Mutating an antibody Fv against an ArsR family regulator

The target was an ArsR family DNA-binding transcriptional regulator from Pseudomonadota.

Target sequence: MVKHDDVQLDLVFAALADGTRRRVLTQLEQGSYSVSELAQQHAMSLPGFMKHLAVLEAAGLIARSKQGRIVRCTLEAEPMQEAAQWIAHYERYWNAQLDALGRYLYHEEQTCTQANTPEKSASSAITPSVPTKSGARGPSRKR

Starting Fv, with heavy (HC) and light (LC) chains each numbered sequentially: VH: EVQLVESGGGLVQPGGSLRLSCAASGFGEVIYNLHWVRQAPGKGLEWVAATYSLVNIETYADSVKGRFTISADTSKNTAYLQMNSLRAEDTAVYYCARFVYSSRSSDRYWGQGTLVTVSS VL: DIQMTQSPSSLSASVGDRVTITCRASQSIGRYLAWYQQKPGKAPKLLIYSASNLQSGVPSRFSGSRSGTDFTLTISSLQPEDFATYYCQQQSSSYTFGQGTKVEIK

Computed backbone of the complex, before any changes:
Amino acid sequence: MVKHDDVQLDLVFAALADGTRRRVLTQLEQGSYSVSELAQQHAMSLPGFMKHLAVLEAAGLIARSKQGRIVRCTLEAEPMQEAAQWIAHYERYWNAQLDALGRYLYHEEQTCTQANTPEKSASSAITPSVPTKSGARGPSRKR
Amino acid sequence: EVQLVESGGGLVQPGGSLRLSCAASGFGEVIYNLHWVRQAPGKGLEWVAATYSLVNIETYADSVKGRFTISADTSKNTAYLQMNSLRAEDTAVYYCARFVYSSRSSDRYWGQGTLVTVSS
Amino acid sequence: DIQMTQSPSSLSASVGDRVTITCRASQSIGRYLAWYQQKPGKAPKLLIYSASNLQSGVPSRFSGSRSGTDFTLTISSLQPEDFATYYCQQQSSSYTFGQGTKVEIK
């Protein structure tokens, strides 16, 4: 069970819930950059950009260091590991729901097959195209 | 230079209220994330509350939930701790602090503290 | 709240001794742990962050380590200026401190 009262985790998800901040993190994968270098790639005021950096820093996703009058930013990816673990927990939940959906669809097909006993139109393919399968249909054989 | 300065401490009766202030200066930027930590006389450190104002997250220690409210006025670069329904066990020096999680952070600052005494 | 159980509550040691202080978290906190030094009448000073990273300006005789939910601060050779109280703090949720360890020099 993933714990839901983790303030650090809340800060990480809040930081990631913005396209500009995600793009900044992607830029920092390539190395350290000055604040000026990062800001040049975004169409916004410097004060507005600095607020994005403050949110990232609060989540521990970047570190800033000052060398003279230049502030350089670097990526701190460790807190994302906690968020990724939380998401992976729900991937297992999602997989269980897909299995349940698969059983539901199988049962519905069994019911539909039974309802199409003789002299009924069996071609009302309610096909879900699920998979693409391809669908091709010719075949809707499941296994 | 870089300073966090607490104010607003004093003597108050049980059940009373007090508001502490923490003014940040010298950082060269607006400070959006601040913490309160307290230390009762002769006792250890106890974290009290934090605000992350840009994302509207406030969090509190269980011992103060429902009684204390943390807030910030970023135009004054100041955080506040509103303390209501005060009890004798709230007697402590209250520190304002800046904590940032980071593998490279040197960005942990503490104020000098302000004394709150809750007694009859 | 996450509880941090710090031990010992106090210890006495001589200059040059190796000193070890431990904290145990009541649940997983990853690497989100800091160690502080506090001298009487002063605000705490950060020594170690992220479990094992030495803060700039802190002598290399200080080190931190983690094994699961167990965290250790080590002073490899105690100096006279290391007389102080030491605290761990988890920074994962609710930022709880340990109870503190007084280090007294014989």
């Amino acid at each position: 069970m993933v714990k839901h009262d983790d303030v650090q985790l809340d800060l990480v998800f809040a930081a990631l819930a913005d396209g500009t901040r995600r793009r900044v993190l992607t830029q920092l994968e390539q190395g350290s950059y000055s604040v000026s270098e990062l800001a040049q790639q975004h169409a916004m005021s410097l004060p507005g950009f600095m607020k994005h950096l403050a949110v990232l820093e609060a989540a521990g996703l970047i570190a800033r260091s000052k060398q003279g009058r230049i502030v350089r930013c670097t990526l701190e990816a460790e807190p994302m590991q906690e968020a990724a673990q939380w998401i992976a927990h729900y991937e297992r939940y999602w997989n269980a729901q897909l299995d349940a959906l698969g059983r539901y669809l199988y049962h519905e097909e069994q019911t539909c097959t039974q309802a199409n006993t003789p002299e009924k139109s069996a071609s009302s393919a309610i096909t879900p195209s699920v998979p693409t399968k391809s669908g091709a249909r010719g075949p809707s054989r499941k296994r | 230079e870089v300073q966090l300065v607490e104010s607003g401490g004093g003597l108050v009766q049980p059940g009373g209220s007090l508001r502490l202030s923490c003014a940040a200066s010298g950082f060269g930027e607006v400070i959006y994330n601040l913490h309160w930590v307290r230390q009762a006389p002769g006792k250890g450190l106890e974290w009290v509350a934090a605000t992350y104002s840009l994302v509207n997250i406030e969090t509190y220690a269980d011992s103060v939930k429902g009684r204390f409210t943390i807030s910030a006025d970023t135009s004054k670069n100041t955080a506040y701790l509103q303390m209501n329904s005060l009890r004798a066990e709230d007697t402590a020096v209250y520190y304002c602090a800046r904590f940032v999680y980071s593998s490279r952070s040197s960005d942990r600052y503490w104020g000098q503290g302000t004394l709150v005494t809750v007694s009859s | 709240d996450i509880q941090m159980t710090q031990s010992p509550s106090s210890l006495s040691a001589s200059v040059g001794d190796r000193v070890t202080i431990t904290c145990r978290a009541s649940q997983s906190i990853g690497r989100y742990l800091a160690w502080y030094q506090q001298k009487p009448g002063k605000a705490p000073k950060l020594l170690i962050y992220s479990a094992s990273n030495l803060q700039s300006g802190v002598p290399s005789r200080f080190s931190g380590s983690r094994s699961g939910t167990d965290f250790t601060l080590t002073i490899s050779s105690l100096q006279p200026e290391d007389f102080a109280t030491y605290y761990c703090q988890q920074q994962s949720s609710s930022y709880t401190f340990g109870q503190g360890t007084k280090v007294e020099i014989k």

Nothing here was measured experimentally; all structures and effects on binding were predicted by computation.

1. The first variant combined HC Y101T and LC S92G. In the starting design, the first parent, HC Tyr101 hydrogen-bonded to target Glu78 and lay against target Pro79, while LC Ser92 grazed target Gln8. The pair was predicted to be tolerated, without gain, and was not kept. Both new residues made only marginal contacts, and LC Ser93 now met target Val7, suggesting that the tyrosine's interactions were dispensable or offset.

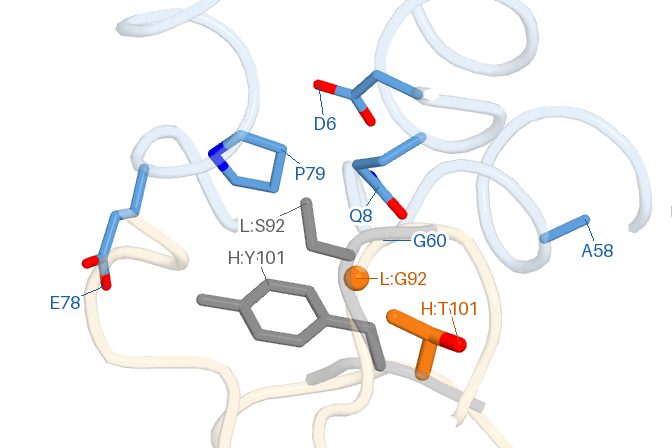
HC Y101T and LC S92G with target Gln8, Glu78 and Pro79, showing old side chains in gray, new ones in orange and target residues in blue. Throughout, dashed lines are the polar contacts of just the one model drawn; some don't hold up in repeat predictions, and the text doesn't count them.

2. HC D107N came with LC Y32L. The aspartate sat near the like charge of target Glu57, and the tyrosine brushed target Pro79 and Glu82. This variant underperformed the parent in silico. HC Asn107 had no stable partner, and LC Leu32 rested on target Gln8. Removing a repulsion and adding a contact did not explain the decline.

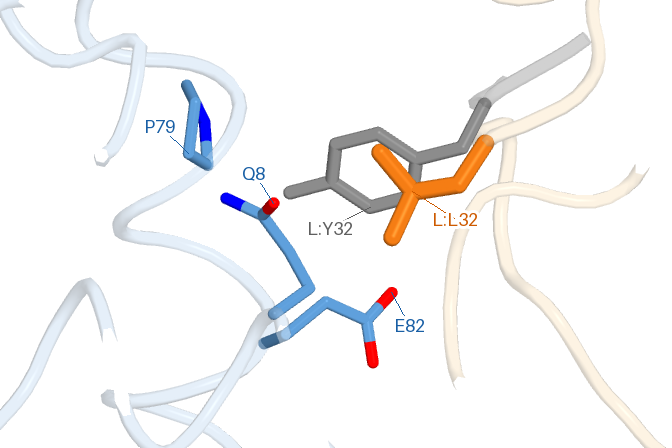
LC Y32L with target Gln8, Pro79 and Glu82.

3. HC R104K changed an arginine that lay on target Ala63 and hydrogen-bonded to target Thr74. Predicted binding was essentially unchanged, and the parent stayed. The lysine only skimmed those two residues and target Leu75 and Glu76, so the arginine's hydrogen bond probably contributed little, at least with the positive charge preserved.

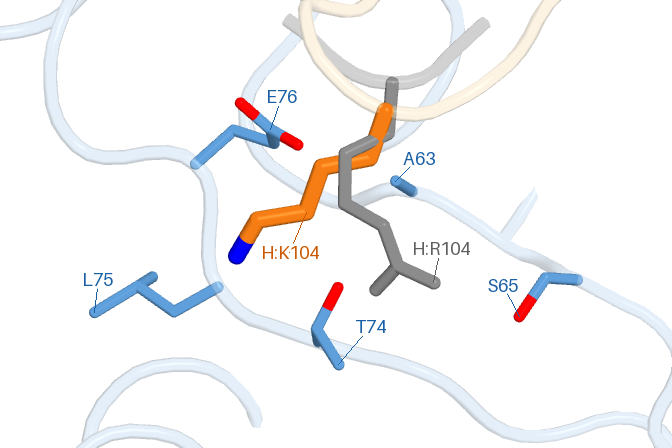
HC R104K beside target Ala63, Thr74, Leu75 and Glu76.

4. HC E29D, LC R31Q and LC S93R were made together. HC Glu29 formed a salt bridge with target Arg64 close to target Glu57, LC Arg31 grazed target Glu78, and LC Ser93 hydrogen-bonded to the backbone of target Asp5. The set was predicted to be neutral and was not retained. HC Asp29 kept both the bridge and the like-charge neighbor, while LC Gln31 had no lasting contact. LC Arg93 paired with target Asp6 and Glu82, and HC Asn33 met target Ala58. Exposed salt bridges often barely repay the cost of shedding water, which may be why these brought no net gain.

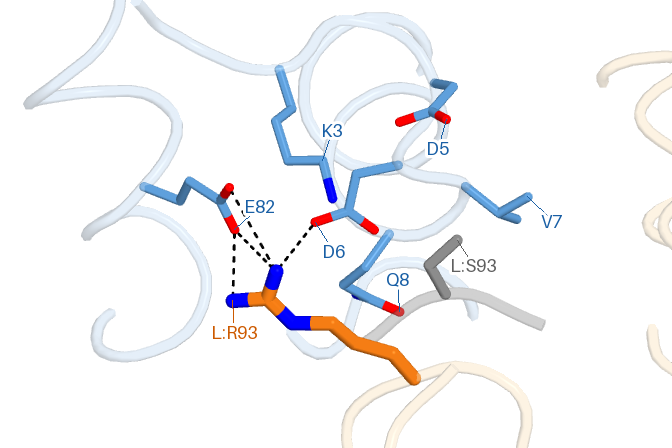
LC S93R among target Asp5, Asp6 and Glu82.

5. HC D107N was then made alone, neutralizing the aspartate near target Glu57. It performed on a par with the parent in silico and was left behind. The asparagine again found no stable partner, so the repulsion was probably mild. By comparison, LC Y32L became the likelier source of the loss in variant 2.

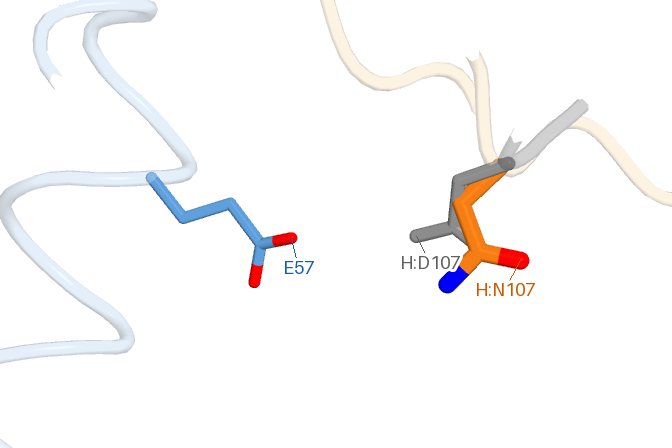
HC D107N with target Glu57.

6. This variant carried HC R104L, LC S92T and LC S93M. The arginine contacted target Ala63 and Thr74, LC Ser92 lightly touched target Gln8, and LC Ser93 bonded to the backbone of target Asp5. The combination was predicted to be severely damaging. The complex could not be modelled reliably, leaving no new contacts to interpret. Replacing two polar side chains with hydrophobic ones may have suited these acidic surroundings poorly, but no mutation could be singled out.

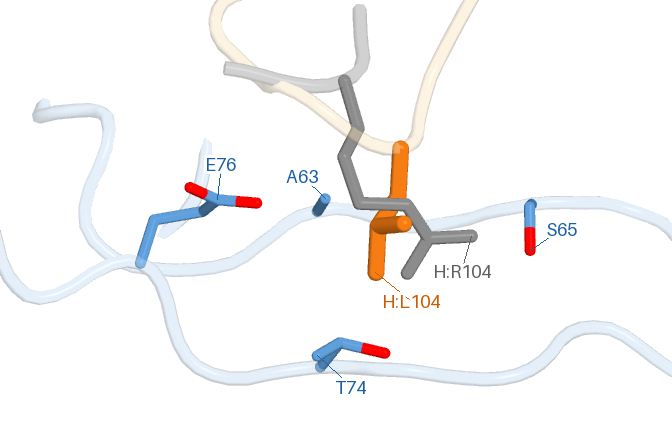
HC R104L with target Ala63, Ser65, Thr74 and Glu76.

7. HC V30P, Y101T and S102R came next. HC Val30 had no regular contact, HC Tyr101 engaged target Glu78 and Pro79, and HC Ser102 brushed target Ala63 and Glu76. The variant outperformed the parent in silico and replaced it. Neither the proline nor the threonine held the target, but HC Arg102 lay along target Gln8 and hydrogen-bonded to it, while HC Ser103 lost a bond to target Glu76. A long cationic side chain plausibly suited the target's acidic N-terminal region, although an effect of the other two mutations on loop shape could not be excluded.

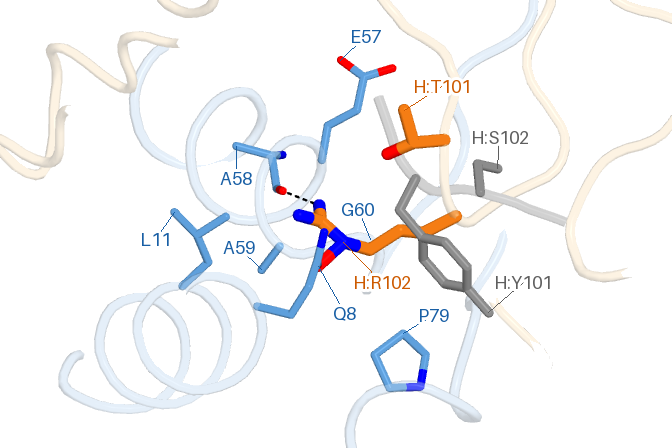
HC S102R and Y101T with target Gln8, Leu11, Ala58 and Pro79.

8. On the new parent, LC S92G removed a side chain from a residue that only grazed target Gln8. This single mutation was predicted to improve binding and was carried forward. The glycine barely reached target Gln8 and Glu82, but LC Tyr95 now settled against target Val7. The benefit was probably indirect, with glycine's backbone freedom letting CDR-L3 fit more closely. The same mutation had brought no net gain in variant 1, so its value apparently depended on the surrounding sequence.

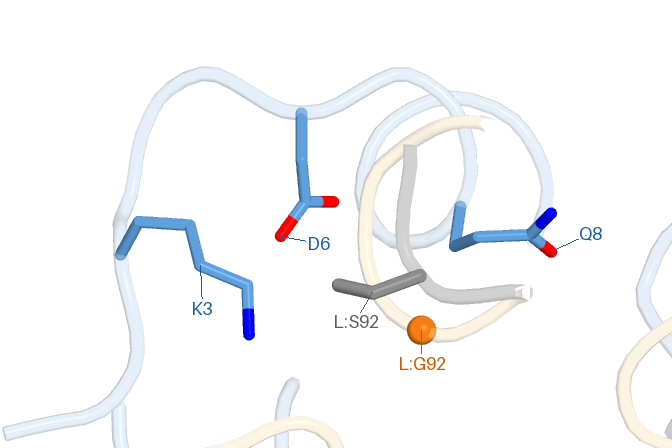
LC S92G near target Lys3, Asp6 and Gln8.

9. HC Y32F was combined with LC Y32Q and LC S93A. HC Tyr32 rested on target Lys51 and Ala54, and LC Tyr32 skimmed target Glu78 and Pro79. LC Ser93 by now lay against target Asp6 and shared a main-chain hydrogen bond with target Val7. Together the mutations were expected to reduce affinity sharply. No trustworthy binding orientation emerged, so the loss of three hydroxyl groups could not be separated from the loss of the LC aromatic ring.

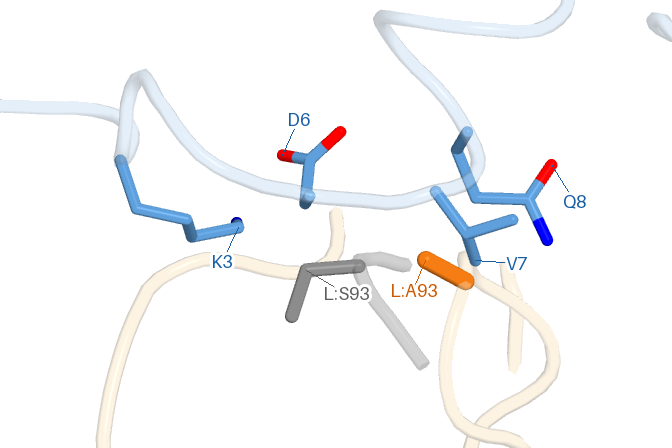
LC S93A, overlaid on the parent's pose, with target Lys3, Asp6, Val7 and Gln8.

10. LC Q91L replaced a glutamine in glancing contact with target Gln8. The mutation was predicted to be tolerated, but the parent was retained. The leucine made no persistent contact, and HC Arg104 came away from target Glu76. Neither lost interaction seemed to matter much.

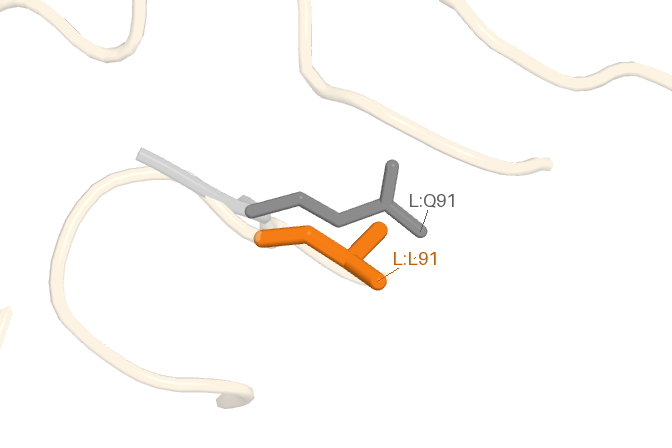
LC Q91L, with no target residue near enough to be drawn.

11. HC R104K was tried again, now in a parent whose arginine lay against target Glu76 and formed a salt bridge with it. Expected affinity hardly moved, and the arginine stayed. The lysine still touched target Glu76 but without the bridge, suggesting once more that this position did not depend on arginine's particular geometry.

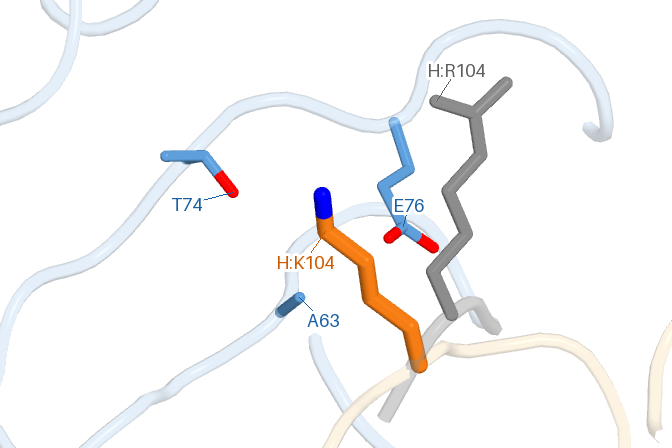
HC R104K with target Ala63, Thr74 and Glu76.

12. LC S93N and LC Y95W both altered CDR-L3. The serine contacted target Asp6 and the main chain of target Val7, while the tyrosine lay on target Val7 and hydrogen-bonded to target Gln8. Predicted to be advantageous, this variant became the parent. LC Asn93 kept the contact with target Asp6, bonded to the backbone of target Asp5, and made main-chain hydrogen bonds with target Val7 and Gln8. LC Trp95 covered target Val7, Gln8 and Leu11, and the LC Ser94 backbone bonded to target Gln8, although HC Arg104 stopped packing against target Glu76. The broader ring and the extended hydrogen bonding probably secured the target's N-terminal segment together; neither mutation was tested alone.

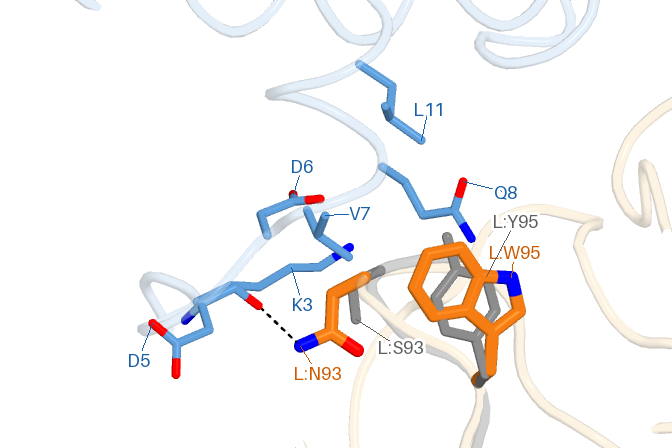
LC S93N and Y95W with target Asp5, Asp6, Val7, Gln8 and Leu11.

13. HC Y52H put a smaller, more polar ring where tyrosine spanned target Leu11 and Ala58. In silico the variant roughly matched the parent, and it was not adopted. The histidine retained only target Leu11. Meanwhile HC Ser103 reached target Gly60 and the backbone of target Ile62, and HC Ser105 met target Glu57, which may have compensated.

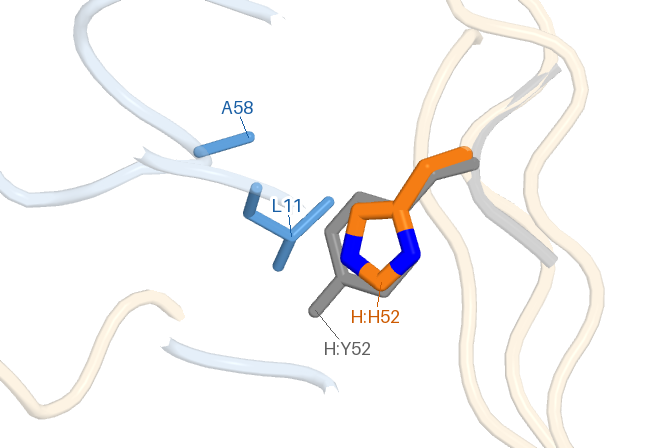
HC Y52H with target Leu11 and Ala58.

14. HC V55L was paired with the reversion LC N93S. HC Val55 sat against target Ala14 and target Val55, and LC Asn93 held the target from Asp5 to Gln8. The pair was predicted to impair binding greatly. HC Leu55 kept the valine's partners, but LC Ser93 retained only its packing against target Asp6. LC Ser94 and LC Trp95 lost their interactions with target Gln8, and HC Arg98 approached the like charge of target Arg64. The unravelled network pointed toward the reversion, though the bulkier leucine could also have displaced the Fv.

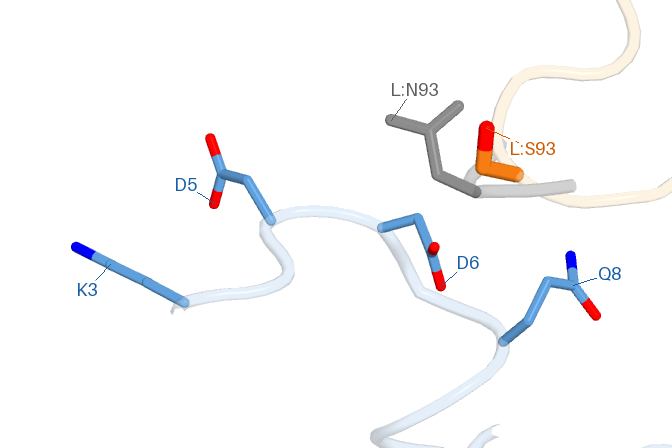
LC N93S beside target Lys3, Asp5, Asp6 and Gln8.

15. HC Y32E, V100T and S106M were introduced together. HC Tyr32 lay on target Lys51 and Ala54, HC Val100 leaned on target Glu57, and HC Ser106 had no consistent partner. The variant underperformed by a wide margin in silico, and its placement on the target was too uncertain to read. Glutamate might have paired with target Lys51, but it removed an aromatic surface and added negative charge in the vicinity of target Glu57. That was one possible cause, with the other two mutations unresolved.

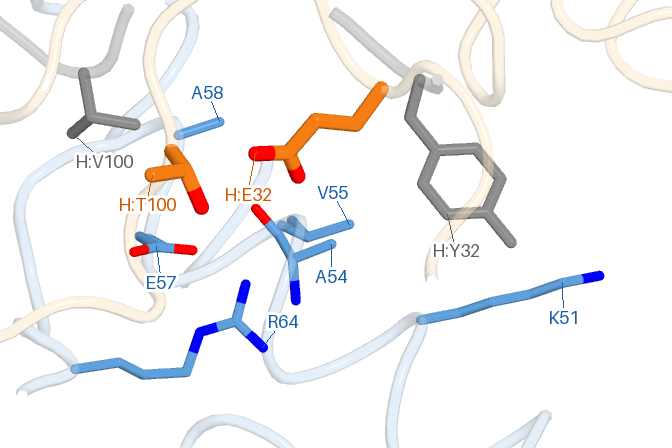
HC Y32E and V100T, overlaid on the parent's pose, with target Lys51, Ala54, Glu57 and Arg64.

16. HC L54G accompanied LC G92A. The leucine nestled against target Lys51 and Val55, and LC Gly92 lightly touched target Asp6 and Gln8. These mutations were expected to reduce affinity substantially. HC Gly54 scarcely reached the leucine's partners, and LC Ala92 only brushed target Gln8. LC Asn93 lost its hydrogen bonds to target Asp5, Val7 and Gln8, and HC Arg98 neared target Arg64. Lost hydrophobic packing and a less pliable CDR-L3 could each have contributed.

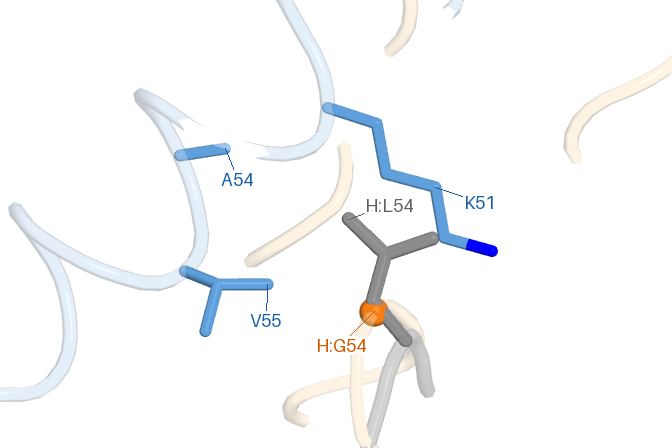
HC L54G with target Lys51, Ala54 and Val55.

17. LC Y32L was combined with LC G92N. In this parent the tyrosine lay across target Glu78 and Glu82, while the glycine grazed target Asp6 and Gln8. The variant was predicted to be highly damaging to binding. The Fv shifted on the target, leaving LC Leu32 without a stable contact and LC Asn92 just touching target Gln8 and Glu82. LC Asn93 lost interactions with target Asp5, Asp6 and Val7, HC Arg102 met target Pro79, and HC Arg98 again neared target Arg64. Both mutations were plausible causes, since they echoed changes in variants 2 and 16.

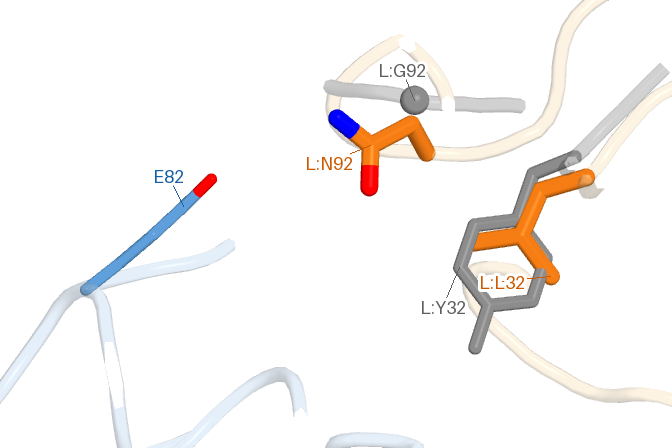
LC Y32L and G92N with target Glu82, the parent overlaid on the variant's pose.

The best design overall was variant 12, which carried HC V30P, Y101T and S102R together with LC S92G, S93N and Y95W. It far outperformed the starting Fv in silico, and its interface was modelled with confidence.

Final sequence: VH: EVQLVESGGGLVQPGGSLRLSCAASGFGEPIYNLHWVRQAPGKGLEWVAATYSLVNIETYADSVKGRFTISADTSKNTAYLQMNSLRAEDTAVYYCARFVTRSRSSDRYWGQGTLVTVSS VL: DIQMTQSPSSLSASVGDRVTITCRASQSIGRYLAWYQQKPGKAPKLLIYSASNLQSGVPSRFSGSRSGTDFTLTISSLQPEDFATYYCQQQGNSWTFGQGTKVEIK

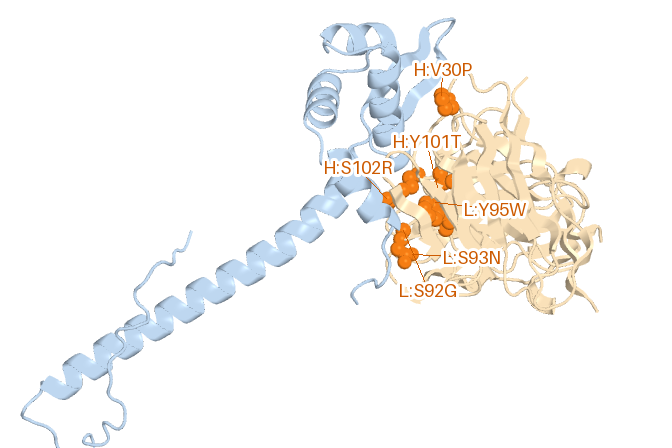
The whole final complex, with the target in pale blue, the Fv in pale orange and side chains that differ from the start as orange spheres.

Against this target, the predictions favored a CDR-L3 fitted closely to the segment from target Asp5 to Leu11: glycine at LC 92, probably for backbone freedom, asparagine at LC 93 for hydrogen bonds to the main chain, and a broad aromatic ring at LC 95. Beside it they favored basic and aromatic side chains facing the target's acidic patch. In the final model HC Arg102 touched target Gln8 and formed a salt bridge with target Glu82, LC Arg31 paired with target Glu78, and LC Tyr32 lay across both glutamates.

The favored designs also preserved the largely hydrophobic HC surface against the target's helices. HC Tyr32 and HC Leu54 between them covered target Lys51, Ala54 and Val55, while HC Tyr52, Val55, Ile57 and Thr59 lined the helix bearing target Val7, Asp10, Leu11 and Ala14. HC Val100 rested on target Glu57, and an acidic residue at HC 29 paired with target Arg64.

Histidine at HC 52, lysine at HC 104, asparagine at HC 107 and leucine at LC 91 were predicted to be tolerated without benefit. The predictions argued against giving up the aromatic ring at position 32 of either chain, stripping HC Leu54 of its side chain, enlarging HC Val55 or LC Gly92, or placing a nonpolar residue at LC 93. Each of those warnings came from combined mutations, so none was established for a single residue alone.